The target is an HPt domain-containing protein from Shewanella: MIKVDELKALCDDDDAMVEMLLTIYMDEYGQSDSVIQQKYATDDLDGLFQISHELKGMFSNLCAKNAMSLAQVVESSSQAGTIPDESAISNLCGEIQVINEQIKAILQ

The starting design is an 84-residue minibinder: DDDVRRVRARDARGRDVPFLVYIWREPTKTLLAVALPDGQVFLFRFPAGGRNERAFEAASGDVYRVTYDNDRVRIENASAADLQ

Predicted starting complex, target first:
């Protein structure tokens, strides 16, 4: 989950900046769970590395430490040339869905 | 009010870096989000009007300067002195 109080502090309590960052995430990565599933289904290690690397960076910006750790697991396996475990994929995609629902509630 | 620009700059090693810059215009300020290829994002608040610039340091250690002036965005390599 996003630590919303930490995200607000990062943005100097500027609600417009918080909403801007969340909007950018939803626009660029809101379908990331589907993208990851597609890359996994086709054994696309380069694609899994790229999306998990980007997500790790974005989850750091969103103060989402658990999501960042789950993205790092997929990133590390893909970088090593190893297809990630199915559980690593499902854990990351599940956390993405949790974060997406959290963001939708904030932006309502 | 949603505006996305593709802006390129050189890192300290001369390598080409593609940035995405998101612009959100409000009556008294303009908000910029500068996104790096690794997903890192830097947020800036600029007063409406005039020429604005800020330096920022990427996780790589490379320093950049973003300039927003007359609805144009430019990014260029910078130095640690510019972060002050």
């Amino acid at each position: 989950m996003i630590k919303v109080d930490e995200l607000k502090a990062l943005c100097d309590d500027d609600d417009a900046m918080v909403e801007m960052l969340l909007t950018i995430y939803m626009d660029e990565y809101g379908q990331s769970d589907s993208v990851i599933q597609q890359k996994y289904a086709t054994d696309d290690l380069d694609g899994l590395f790229q999306i998990s690397h980007e997500l790790k960076g974005m989850f750091s910006n969103l103060c989402a430490k658990n999501a960042m750790s789950l993205a790092q697991v997929v990133e590390s396996s893909s970088q090593a040339g190893t297809i990630p475990d199915e559980s690593a994929i499902s854990n990351l995609c599940g956390e993405i869905q949790v974060i997406n629902e959290q963001i939708k509630a904030i932006l309502q | 009010d949603d505006d996305v620009r593709r802006v390129r700059a050189r890192d300290a090693r001369g390598r080409d870096v593609p940035f995405l810059v998101y612009i959100w215009r409000e009556p008294t300020k303009t908000l910029l989000a500068v996104a790096l290829p690794d997903g890192q994002v830097f947020l800036f608040r600029f007063p409406a009007g005039g020429r604005n610039e800020r330096a920022f340091e990427a996780a790589s250690g490379d320093v950049y300067r973003v300039t927003y002036d007359n609805d144009r965005v430019r990014i260029e390599n910078a130095s640690a002195a510019d972060l002050q």

The site is mostly helical. Binder strands 2 to 4 cover a hydrophobic patch formed by target A16, M17, M20, L21 and I24, flanked by the target's acidic D12, D14 and E28. All structures and binding effects described here are computed, and none is measured. Each trial mutates the binder's running best, and mutations carry forward only where stated.

## Trial 1: L31I

Binder L31, on strand 3, rests against target A16, M17 and M20. What does L31I do?

Result: The modelled interface deteriorates sharply, and no reliable pose emerges. Branching nearer the backbone may fit this patch poorly.

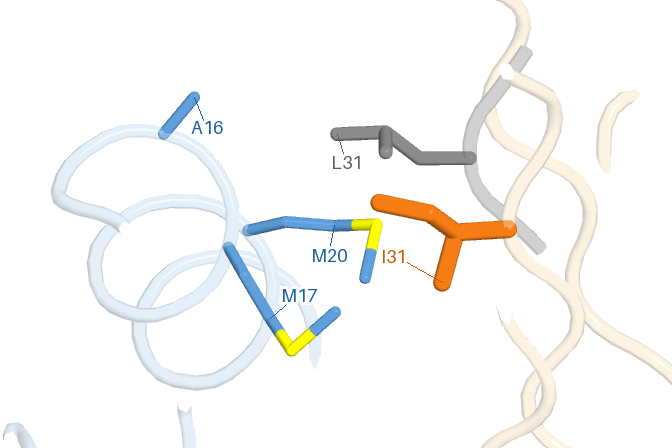
L31I, with the old side chain gray, the new one orange, and target A16, M17 and M20 blue. Throughout, dashed lines are the polar contacts of just the one model drawn; some don't hold up in repeat predictions, and the text doesn't count them.

## Trial 2: E26M and R45K

Binder E26 grazes target A16, while binder R45 forms salt bridges with target D12 and D14 and contacts M17. How do E26M and R45K fare?

Result: The pair is predicted to bind far worse. The binder cannot be placed with confidence, leaving the cause unclear.

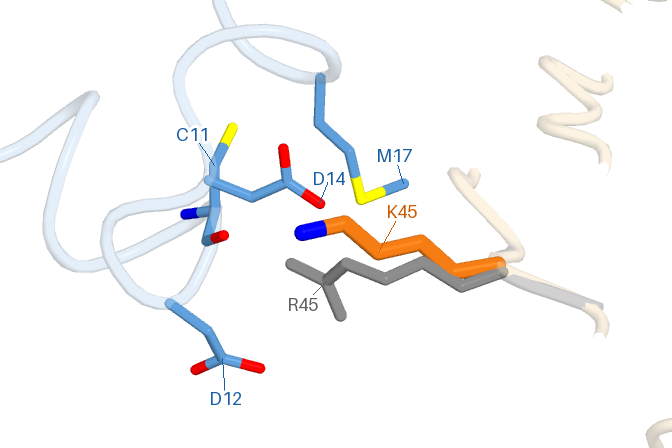
R45K overlaid on the earlier pose, with target D12, D14 and M17.

## Trial 3: G39N

The backbone of binder G39, on strand 4, hydrogen-bonds to target N61. What follows from G39N?

Result: It underperforms in silico, with an uncertain pose. A side chain may hinder the backbone's close approach.

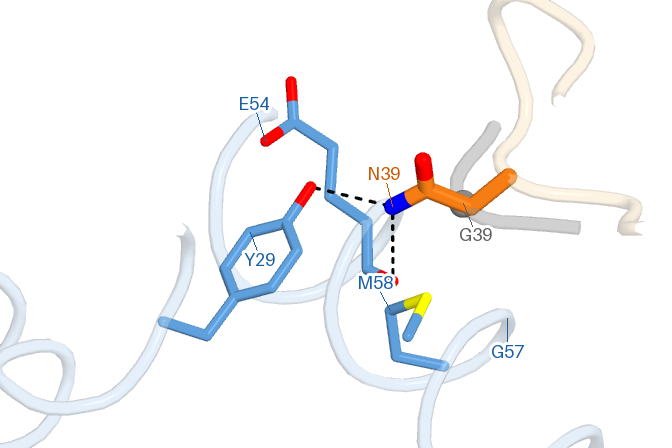
G39N with target Y29, E54, G57 and M58.

## Trial 4: A33G

Binder A33, on strand 3, lies against target M20. What happens when A33G removes its methyl group?

Result: The modelled interface improves greatly, and A33G is kept. G33 only brushes target M20 and I24, but binder V41 now reaches target I24, and binder L43 reaches target M20. Losing the methyl probably lets the sheet settle closer.

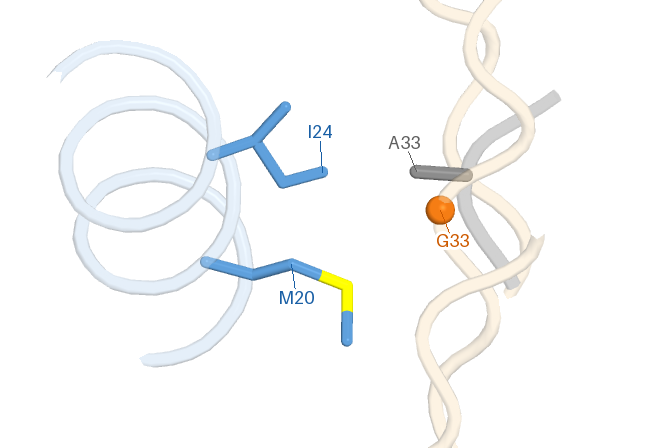
A33G with target M20 and I24.

## Trial 5: L20R, D38M and V41N

Binder V41 contacts target L21, I24 and M58. Binder L20 skims target E28, and binder D38 skims target H53, E54 and G57. What do L20R, D38M and V41N do?

Result: They are predicted to diminish binding severely, leaving no dependable pose. Polar asparagine on a hydrophobic patch is a plausible cause, though it is not tested alone.

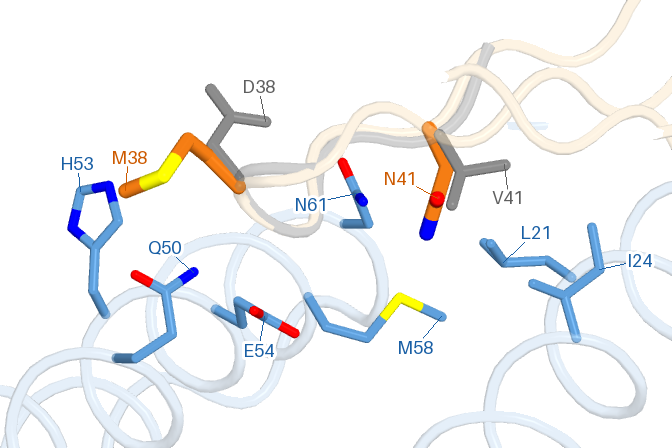
V41N and D38M overlaid on the earlier pose, with target L21, I24, H53, E54 and M58.

## Trial 6: W24F

Binder W24, on strand 2, covers target E19, M20 and T23. How does W24F compare?

Result: It is predicted to bind much worse. F24 meets the same residues, so the contacts do not explain the loss, although tryptophan's broader ring may matter.

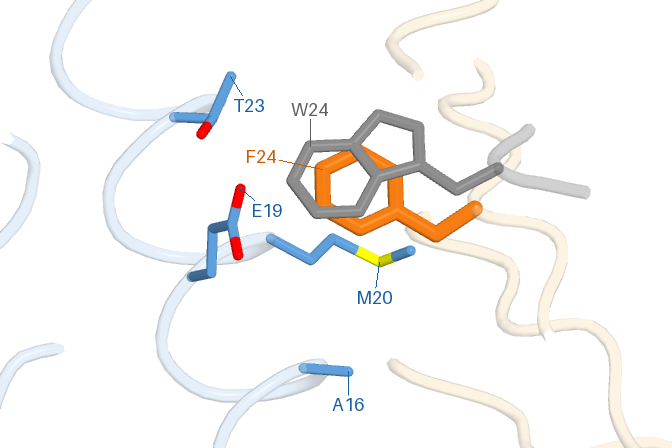
W24F with target E19, M20 and T23.

## Trial 7: D16I

Binder D16, on strand 2, has no lasting contact with the target. What is the effect of D16I?

Result: It outperforms the running best in silico and carries forward. I16 makes no lasting contact either. Any explanation is indirect: isoleucine may stabilize the strand, or losing a negative charge may suit this acidic target.

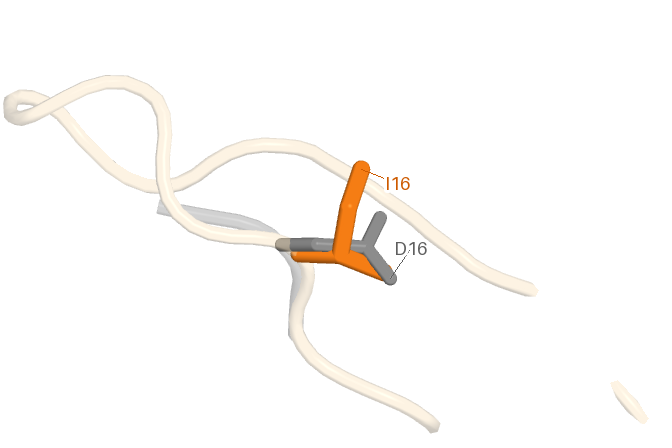
D16I, with no target residue close enough to be drawn.

## Trial 8: L32K, L43M and F44I

Binder L43 presses against target M17 and M20, which binder F44 and L32, respectively, touch lightly. What comes of L32K, L43M and F44I?

Result: The variant underperforms badly in silico, with no trustworthy pose. Altered packing or a disturbed sheet could be responsible, but the mutations' effects cannot be separated.

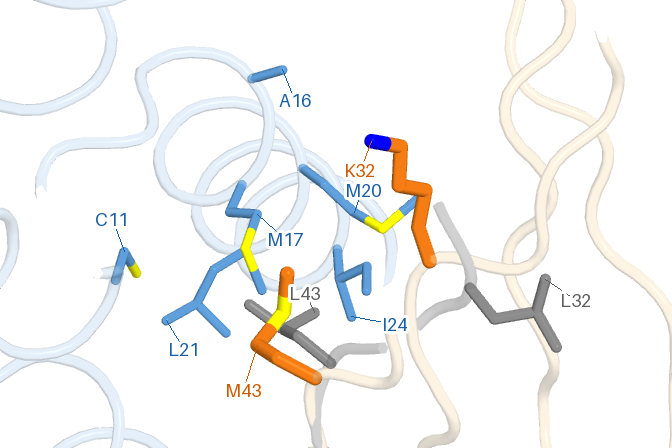
L43M and L32K overlaid on the earlier pose, with target M17, M20 and L21.

## Trial 9: L31F, A35I and F44L

Binder L31 contacts target A16, M17 and M20, while binder A35 and F44 graze target I24 and M17, respectively. How do L31F, A35I and F44L perform?

Result: The modelled interface deteriorates markedly. F31 adds target D14, I35 leans on target I24, and L44 has no steady partner. Binder Y22 gains packing with target E28, while binder V41 loses target I24. Added bulk may shift the sheet, though no single mutation can be blamed.

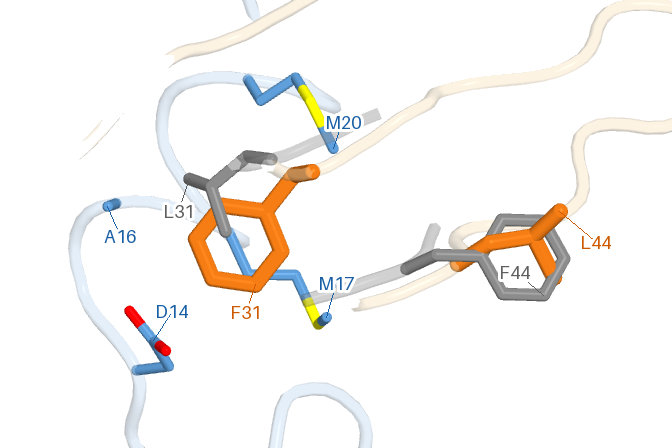
L31F and F44L with target D14, A16, M17 and M20.

## Trial 10: L31M

What if L31M sets a flexible, unbranched side chain against leucine's partners, target A16, M17 and M20?

Result: The design is predicted to bind worse, although M31 keeps those partners. Together with L31I, this suggests that leucine's shape matters beyond its hydrophobicity.

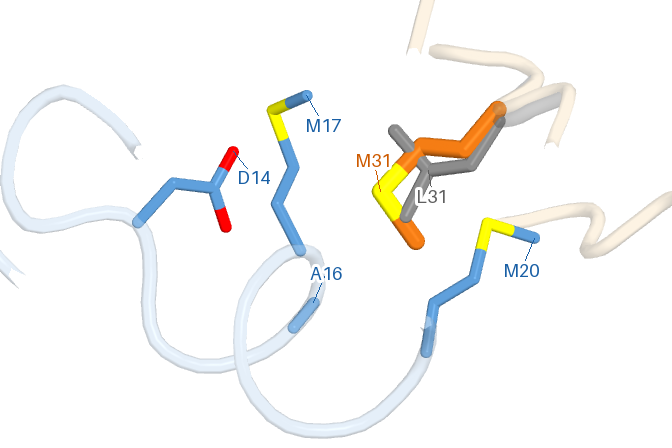
L31M with target A16, M17 and M20.

## Trial 11: Y22G

Binder Y22, on strand 2, lies against target I24 and D27 and hydrogen-bonds to target D27 and E28. What does Y22G change?

Result: It is predicted to diminish binding greatly, and the pose becomes uncertain. Losing both ring and hydroxyl probably removes an anchor.

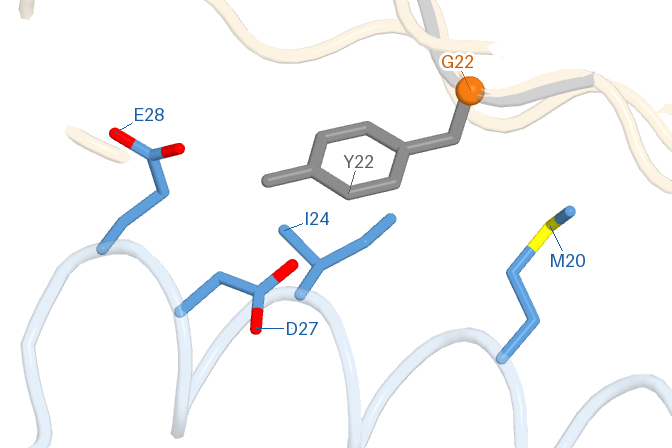
Y22G overlaid on the earlier pose, with target I24, D27 and E28.

## Trial 12: Y22F, L32V and Q40R

Binder Y22 hydrogen-bonds to target D27 and E28, while binder L32 and Q40 brush target M20 and N61, respectively. What happens with Y22F, L32V and Q40R?

Result: The combination underperforms heavily in silico and lacks a reliable pose. The missing hydroxyl may matter, but the other mutations could contribute.

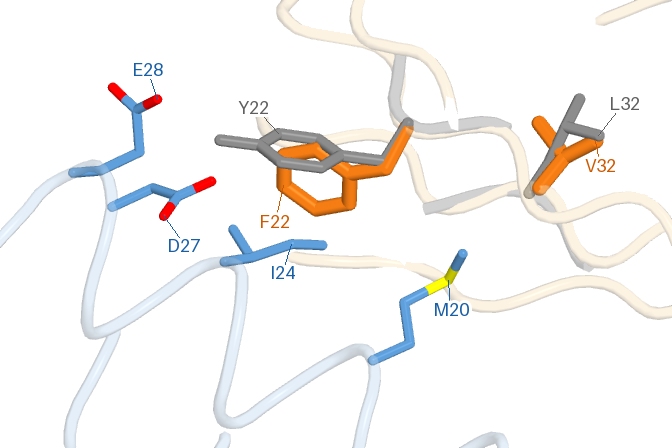
Y22F and L32V overlaid on the earlier pose, with target M20, I24, D27 and E28.

## Trial 13: Y22L and G39F

Binder Y22 engages target I24, D27 and E28, and the backbone of binder G39 bonds to target N61. How do Y22L and G39F fare?

Result: This variant is predicted to bind far worse, with no convincing placement. Leucine cannot supply tyrosine's hydrogen bonds and phenylalanine may crowd the target, so either could be responsible.

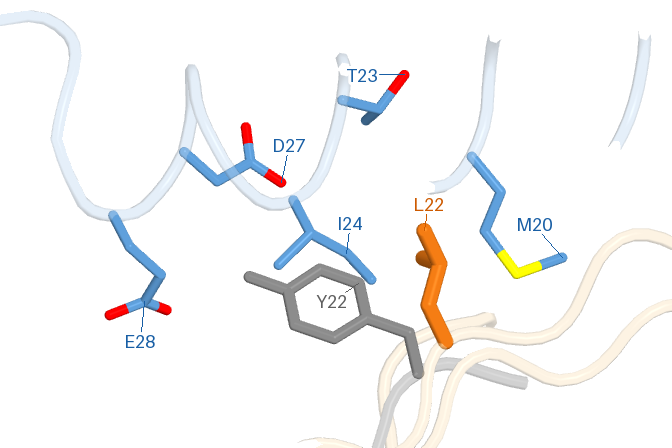
Y22L with target I24, D27 and E28.

## Trial 14: K29R and R45K

Binder K29 forms a salt bridge with target D14, and binder R45 with target D12 and D14. What follows from K29R and R45K?

Result: The modelled interface improves, and both mutations are kept. R29 and K45 each pair with target D14, and K45 also rests on target M17. Charge is unchanged, so side-chain geometry may explain the gain.

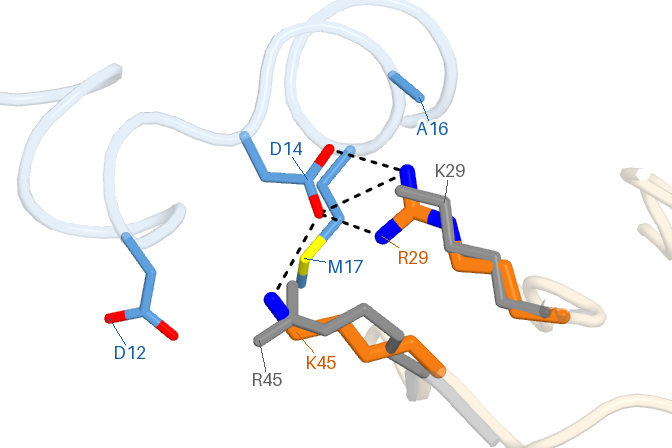
R45K and K29R with target D12, D14 and M17.

## Trial 15: Q40Y

Binder Q40, on strand 4, just reaches target N61. What does Q40Y do?

Result: Predicted binding is about the same, and the running best stands. Y40 contacts and hydrogen-bonds to target N61. The backbone bond to N61 shifts from binder G39 to binder V41, which loses target M58. Gains and losses seem to cancel.

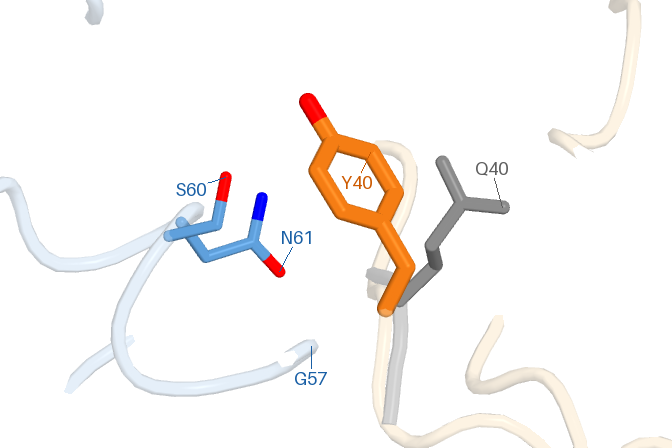
Q40Y with target G57, S60 and N61.

## Trial 16: D1Q and D69E

Binder D1 and D69, on strands 1 and 6, lack steady target contacts. What is the effect of D1Q and D69E?

Result: The variant performs about equally in silico and is not kept. Q1 only grazes target E19 and E69 has no steady partner, so the interface probably changes little.

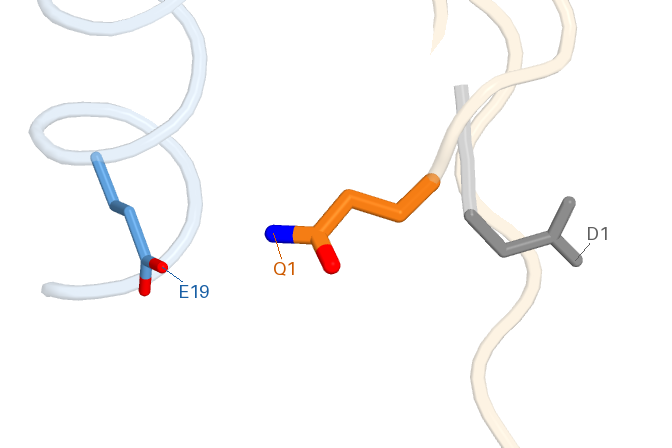
D1Q with target E19.

## Trial 17: K45R

Binder K45 pairs with target D14 and contacts target M17. What happens when K45R returns arginine to this position?

Result: The modelled interface holds roughly level, so K45 stays. R45 keeps both contacts and adds a salt bridge to target D12. Either base appears to serve here, which points to K29R as the source of the gain in trial 14.

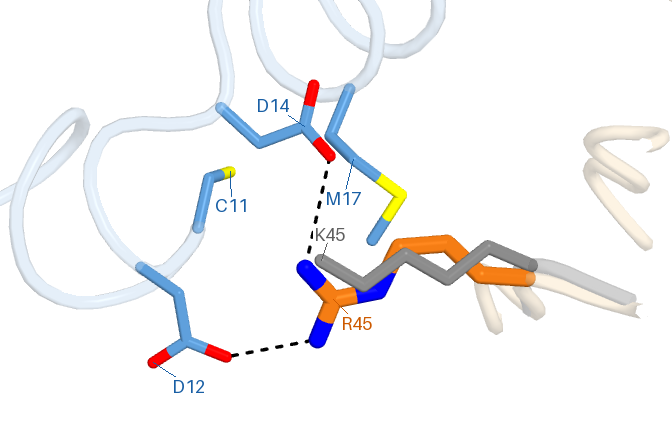
K45R with target D12, D14 and M17.

## Trial 18: D2R, A35L and E57R

Binder D2 sits near the like-charged target D27, binder A35 skims target I24, and binder E57 has no steady target contact. What do D2R, A35L and E57R do?

Result: Together they are predicted to boost binding, and all are kept. R2 forms a salt bridge with target E19, L35 nestles against target I24, E28 and Y29, and binder V41 gains target N61. R57 has no steady partner. Better charge matching and fuller packing may both contribute.

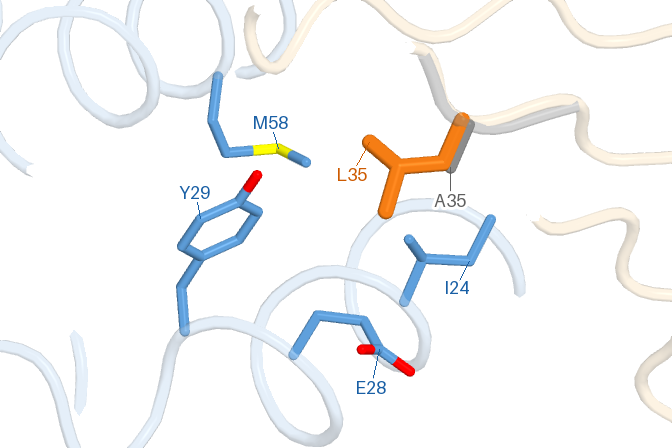
A35L with target I24, E28, Y29 and M58.

## Which design is best overall?

The design from trial 18 carries D2R, D16I, K29R, A33G, A35L, R45K and E57R. Its interface is modelled with confidence, and it is predicted to bind far better than the start.

Its sequence is: DRDVRRVRARDARGRIVPFLVYIWREPTRTLLGVLLPDGQVFLFKFPAGGRNERAFRAASGDVYRVTYDNDRVRIENASAADLQ

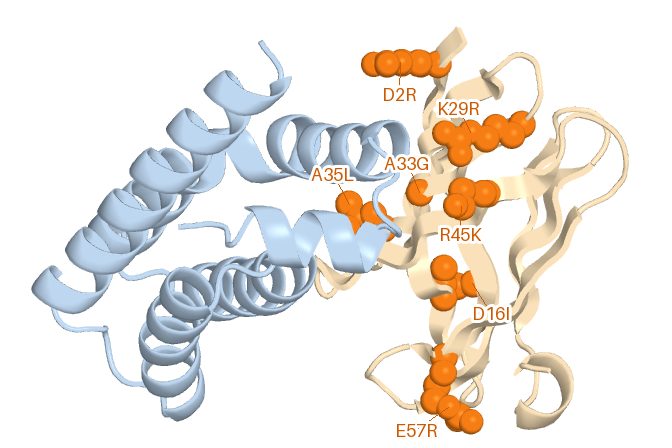
The final complex, with the target pale blue, the binder pale orange, and side chains that differ from the start as orange spheres.

## What does this target want from a binder?

The predictions favor a closely fitted hydrophobic face. Binder W24, L31, V41 and L43 cover the target's patch around M17, M20, L21 and I24, with glycine at binder position 33 apparently letting them approach. Binder L35 extends this face toward target Y29, though its benefit is seen only in combination.

At the rim, they favor tyrosine at binder position 22 for hydrogen bonds to target D27 and E28, and glycine at 39 for backbone bonds to target M58 and N61. Basic side chains suit the acidic edges: binder R29 and either lysine or arginine at 45 by the target's D12 and D14 loop, and possibly binder R2 by target E19.

They disfavor replacing binder L31 even with similar hydrophobic residues, shrinking W24 or Y22, and adding a side chain at G39. A polar residue at binder position 41 is also suspect, although that evidence comes from a combined trial.